Designing a nanobody against a cyanobacterial plasmid stabilization protein

The target is a plasmid stabilization protein from Cyanophyceae: MRRYIISVPALQDLQEIIDYFAQTNVETGDKFINKFDAWCQKLRSFPAIGKRYNGVYPGLRGVLIDEYIMFYRVTDDLVEIVRIVHGKRDLLSLFQ

The starting nanobody, numbered sequentially along its chain: EVQLVESGGGLVQAGGSLRLSCVASGITISRRIMAWYRQPPGNERDWVATILSSFTFYADSVKGRFTVSRDNAKNTLYLQMNSLEPEDTATYYCWDGKSNIWGQGTLVTVSS

Co-folded model of the target and the binder:
């Protein structure tokens, strides 16, 4: 089972998502965090389960959480959560 | 203006415990994403633990030994470090996610 880390940009993305839900429904925000945590645990065992996004950045993978994509990379024995962004966003500009 | 001031670092023997504190000003820390990072000597800054609302997340290297918490009345973030190992030697930094502000760091040295 691989270890995982959450990058600073991913934590900042998560803060923005939580702030957005605080304006509409705090319960939805808490549910999003639960899904995020569940995916972090699942990726430790199944790091290759996410869709490949090599066209965006070499080695990048992603899984869906509601309308958001949780982007991650797998290196050595590590899963790194790199970004969490809305699926309609211009993905190529995020990693430039 | 957001400021974060860490304290509680020092020299401790392996197997010992320390509690780090991070006093925040210019923000109210309740429900914010806050985290602890550490920088071992000669190495990059590594993620340690994050607190978000009532949820906590830990790096595998510290899970079960470290506990992140906050006291909203004191506007203070804590890191309780138990069963310390020499590999835990580092400067520990407090971080606020919303402002992207770091504290100055507090040095923890774990001797064998």

All structures and changes in binding described here come from prediction, not measurement.

What does K98L do to the binder's CDR3, where lysine lies against target Q15 and forms a salt bridge with D19? The mutation is predicted to be strongly deleterious. No reliable binding pose emerges, possibly because leucine cannot pair with the acidic D19.

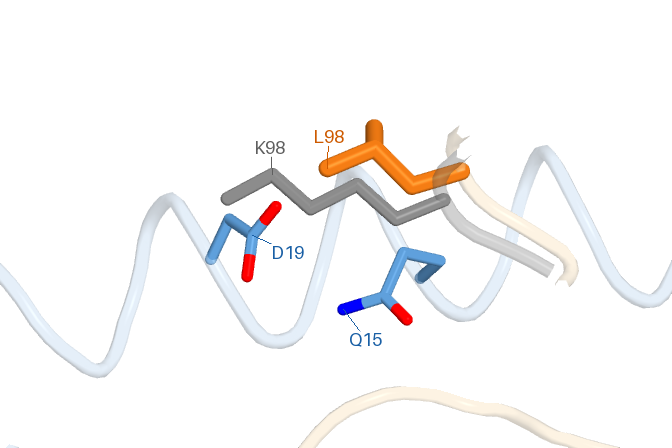
K98L beside target Q15 and D19, with the old side chain gray, the new one orange and target residues blue. In every panel, a dashed line is a polar contact in that particular model; only those that persist from model to model count as bonds in the text.

How does K98A fare alongside I33L, which replaces a CDR1 isoleucine that contacts target L11, L14 and Q15 and hydrogen-bonds to Q15 through the backbone? The pair is predicted to be deleterious. Binder L33 keeps the hydrogen bond but loses L14, while A98 only grazes Q15 and has no salt bridge. Either loss could matter.

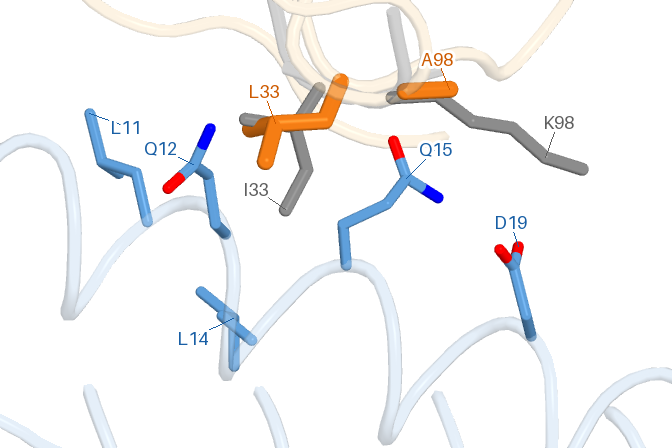
I33L and K98A near target L11, L14, Q15 and D19.

What happens with R31K and S53R, when binder R31 in CDR1 forms a salt bridge with target D30 and S53 in CDR2 only brushes it? Together they are predicted to be beneficial, and this design becomes the parent sequence. K31 merely skims target Q15, while R53 takes over the D30 bridge and hydrogen-bonds to the backbone of V26. Position 53 may be better placed for a positive charge, though neither mutation is tested alone.

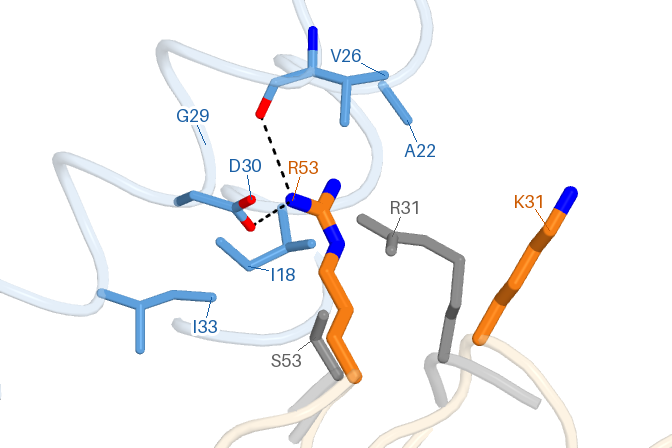
S53R and R31K with target residues including V26, D30 and I33.

How does F55P affect CDR2, where phenylalanine rests against target D30, I33 and N34? It is predicted to be deleterious. Proline keeps only target I33, and binder R53 loses its bond to V26. The binder's own I33 also trades target L11 for I18. Proline's shorter reach and constrained backbone may shift the loop.

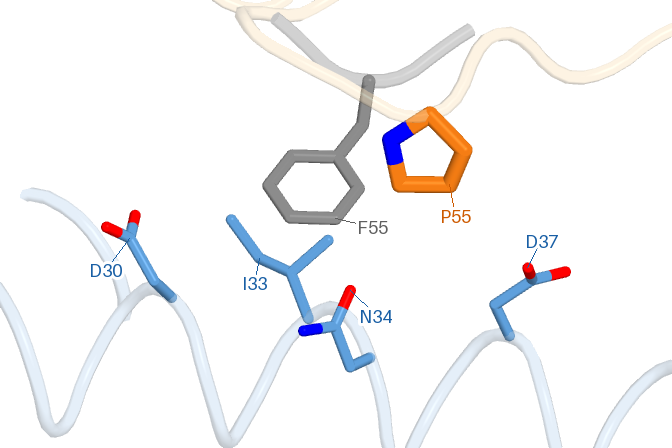
F55P beside target D30, I33, N34 and D37.

What about F55I with K98L, changing both that phenylalanine and the lysine paired with target D19? This round is predicted to be strongly deleterious. Binder I55 reaches only target I33, and L98 makes no lasting contact. K98L fared as poorly alone, so it could account for the result.

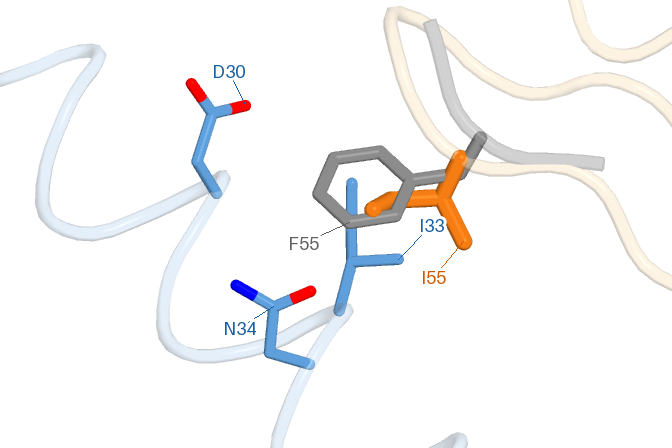
F55I beside target D30, I33 and N34.

And F55L with L52K, which replaces a CDR2 leucine nestled against target L14, I18 and I33? The combination is predicted to be strongly deleterious, and the complex cannot be modelled with confidence. Burying a charge among those hydrophobic residues is a plausible cause, although F55L may contribute.

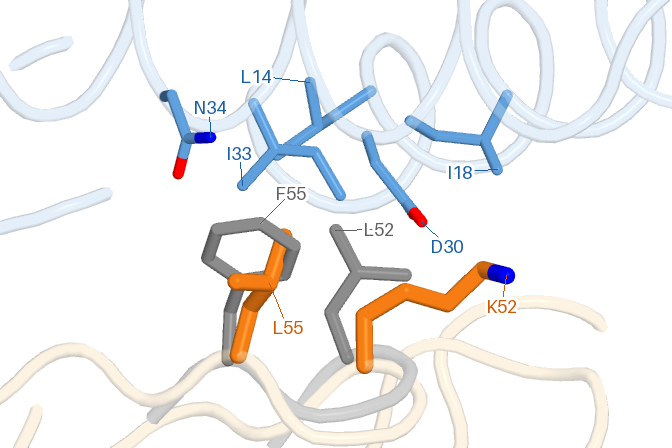
F55L and L52K near target L14, I18, D30, I33 and N34.

What comes of R32H and W95Q, given that binder R32 in CDR1 grazes target Q15 and W95 in CDR3 covers V8, L11 and Q12? The two are predicted to be deleterious. H32 still grazes Q15, but Q95 only skims V8 and L11. Binder K31 and N100 gain contacts, while binder I33, Y37 and W47 lose target L11, V8 and I6, respectively. Removing the broad ring from a hydrophobic patch is the likelier cause, though it is not isolated.

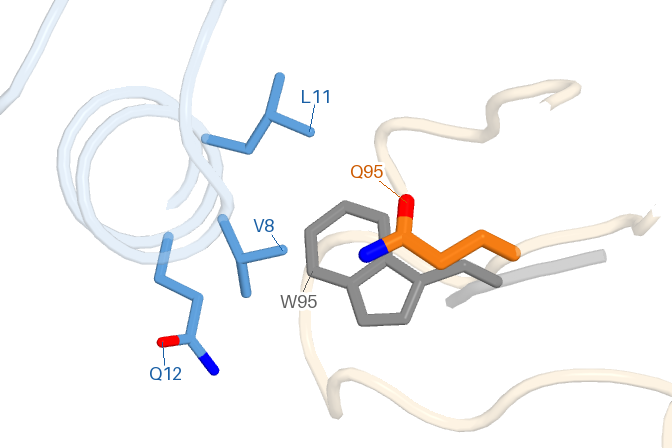
W95Q beside target V8, L11 and Q12.

How does F55K compare with the phenylalanine lying across target D30, I33 and N34? It is predicted to be neutral, leaving the parent sequence unchanged. Lysine keeps target I33 and forms a salt bridge with D37. Binder R53 also gains target I33, while binder I33 loses L11. The new charge pair may offset the lost ring contacts.

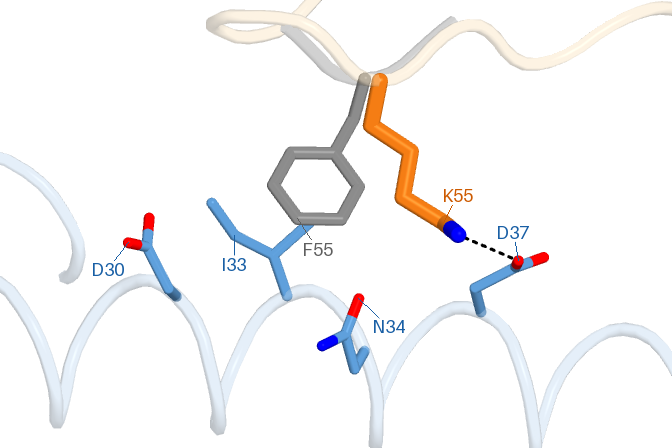
F55K beside target D30, I33, N34 and D37.

What follows from A35L and T50S, where binder A35 in CDR1 just reaches target L11 and T50 in CDR2 sits against it? They are predicted to be strongly deleterious, with no dependable pose. Leucine may crowd L11, or serine may lack a useful methyl group; this round cannot separate the two.

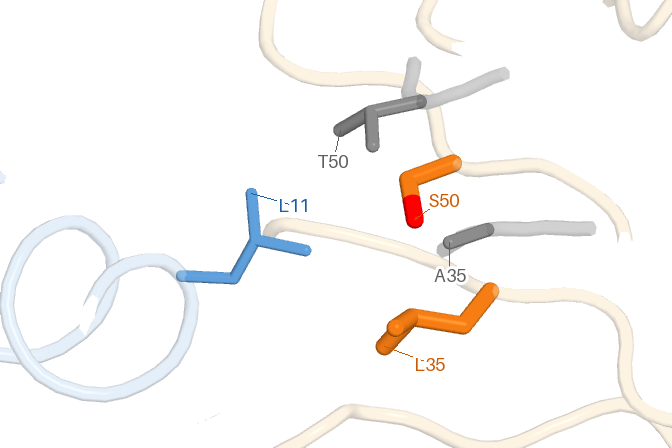
T50S and A35L around target L11.

What does I33V do at the binder position that meets target L11, L14 and Q15? It is predicted to be beneficial and joins the parent sequence. Valine keeps all three contacts and the backbone hydrogen bond to Q15, so the contacts do not explain the gain. A smaller branched side chain may simply fit more comfortably.

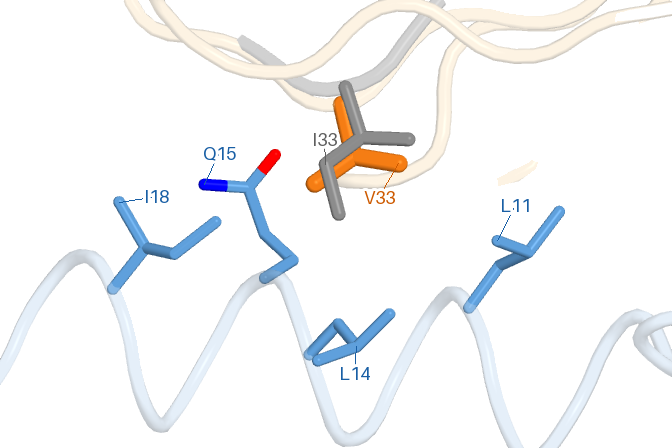
I33V beside target L11, L14, Q15 and I18.

How does the binder respond to T50K, replacing the threonine against target L11? The mutation is predicted to be strongly deleterious. No trustworthy pose is found, probably because a long, charged side chain suits this hydrophobic spot poorly.

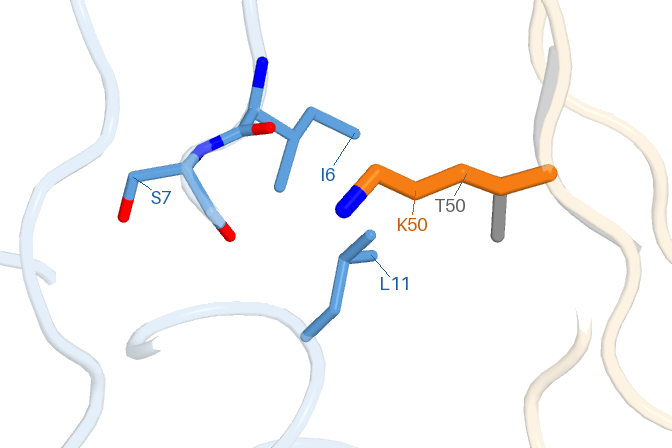
T50K overlaid on the parent's pose, with target I6, S7 and L11.

With V33 now in the binder, what does F55K do in place of the ring contacting target D30, I33 and N34? Again it is predicted to be neutral, and it is not kept. K55 lies against target I33 and D37 and forms a salt bridge with the latter, while binder R53 adds contacts with target G29 and I33. These gains appear to balance the losses.

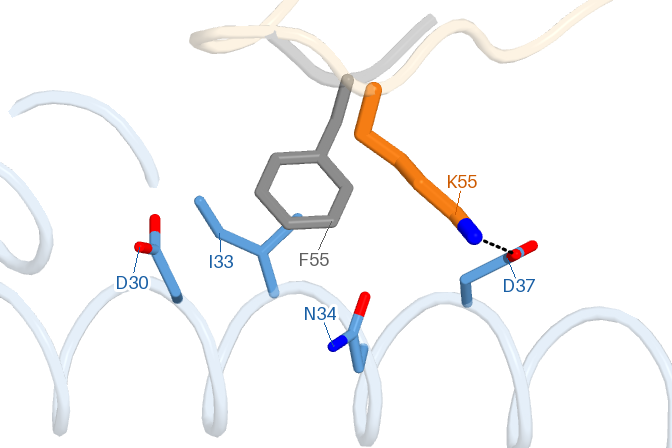
F55K in the V33 binder, beside target D30, I33, N34 and D37.

What is the effect of L52V, shortening the binder side chain that touches target L14, I18 and I33? It is predicted to be beneficial, and the parent sequence takes it on. Valine gives up L14 but holds the other two, and binder R53 now rests against target I33. A smaller hydrophobic residue may let CDR2 settle closer to the helix.

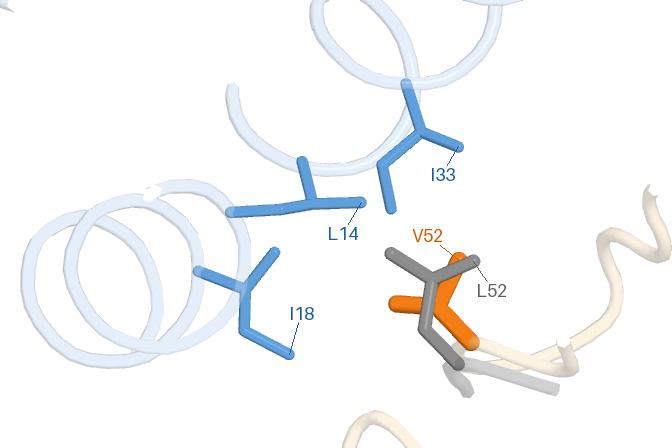
L52V beside target L14, I18 and I33.

What about V33Y with A35W, at the binder positions that contact target L11, L14 and Q15 and brush L11, respectively? This pair is predicted to be strongly deleterious and yields no credible pose. Two aromatic rings probably overfill the space against the helix, though either might be enough.

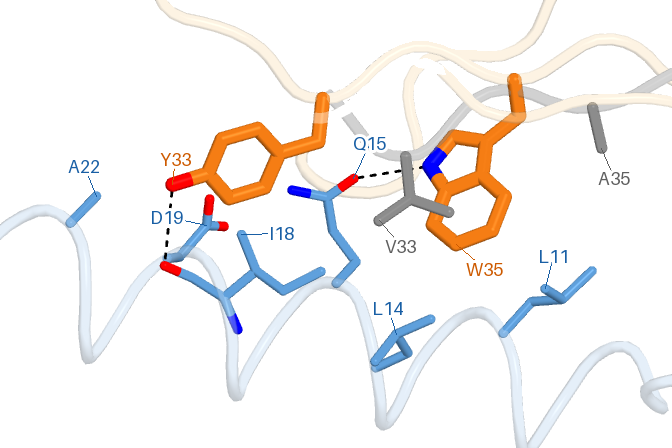
V33Y and A35W near target L11, L14, Q15, I18, D19 and A22.

How much does R32S matter, when the binder's arginine makes only glancing contact with target Q15? The change is predicted to be neutral and is not carried forward. Serine grazes Q15 too, and binder K98 gains a backbone hydrogen bond with it. The side chain at 32 seems to contribute little.

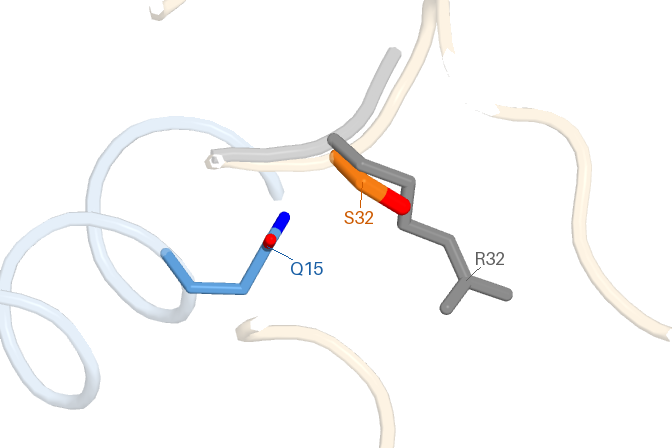
R32S beside target Q15.

What does F57V do in CDR2, where phenylalanine spans target I6, I33, F36 and D37? It is predicted to be strongly deleterious. Valine only skims target Y4 and I6, binder F55 loses D30, and binder D60 loses its hydrogen bond to the Y4 backbone. Valine seems too small to bridge the target's strand and helix.

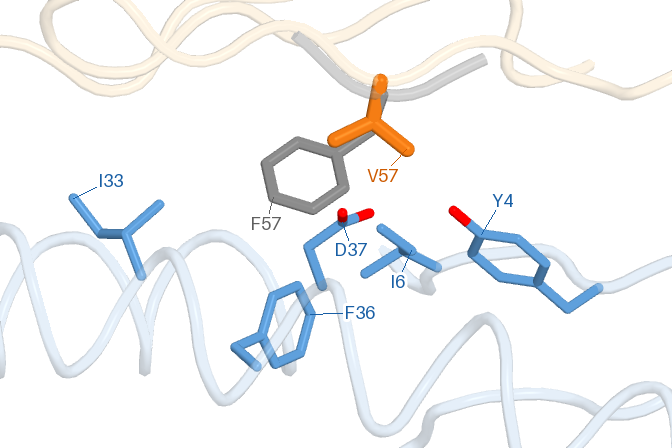
F57V among target Y4, I6, I33, F36 and D37.

And V52T, replacing the binder valine against target I18 and I33? This mutation is predicted to be strongly deleterious. Threonine keeps only I18, and its neighbors rearrange: binder R53 moves from target I33 to I18, S54 hydrogen-bonds to D30, and F55 trades D30 and N34 for D37. Since threonine and valine are similar in shape, the likely cost is a hydroxyl in a hydrophobic site.

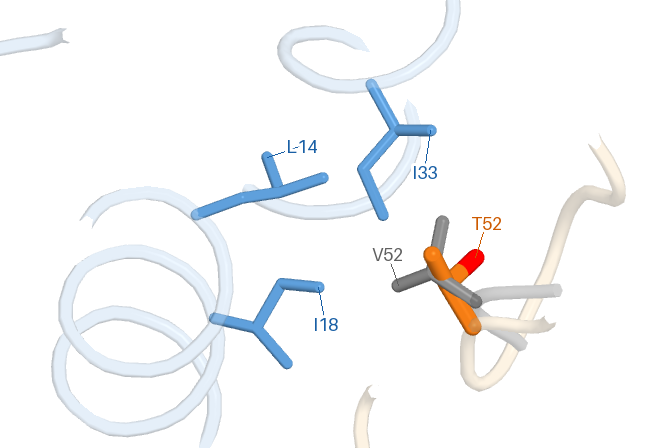
V52T beside target L14, I18 and I33.

The best design overall carries R31K, I33V, L52V and S53R. It has a confidently modelled interface and is predicted to be a large improvement on the start: EVQLVESGGGLVQAGGSLRLSCVASGITISKRVMAWYRQPPGNERDWVATIVRSFTFYADSVKGRFTVSRDNAKNTLYLQMNSLEPEDTATYYCWDGKSNIWGQGTLVTVSS

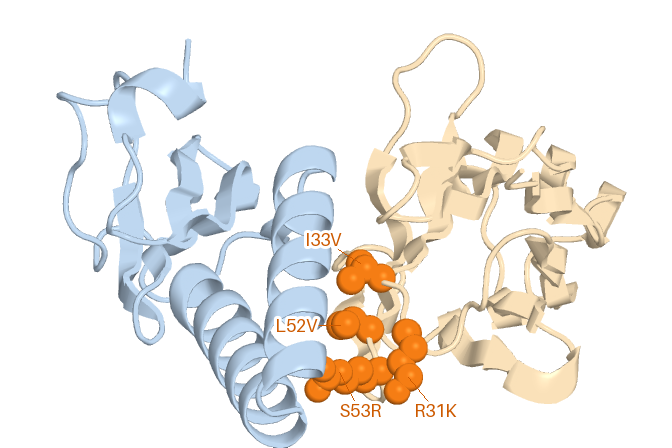
The final complex, with the target pale blue, the binder pale orange and side chains that differ from the start as orange spheres.

What, then, does this target want from a binder? The predictions favor compact hydrophobic side chains against its helices, with valine at binder 33 facing L11, L14 and Q15, and valine at 52 facing I18 and I33. They favor large rings over broader surfaces: binder F57 at target I6, I33 and F36, and probably W95 over V8 and L11. Binder Y37, W47, W102 and D60 also make modelled contacts, but were never varied.

Positive charge is favored opposite the target's aspartates, with binder K98 at D19 and, on the evidence of a paired mutation, R53 at D30. Binder position 55 accepts phenylalanine or a lysine reaching target D37, and position 32 tolerates serine. The predictions argue against polarity at binder 52, lysine at 50, proline at 55, a small residue at 57, loss of K98 and, less certainly, added bulk at 33 and 35.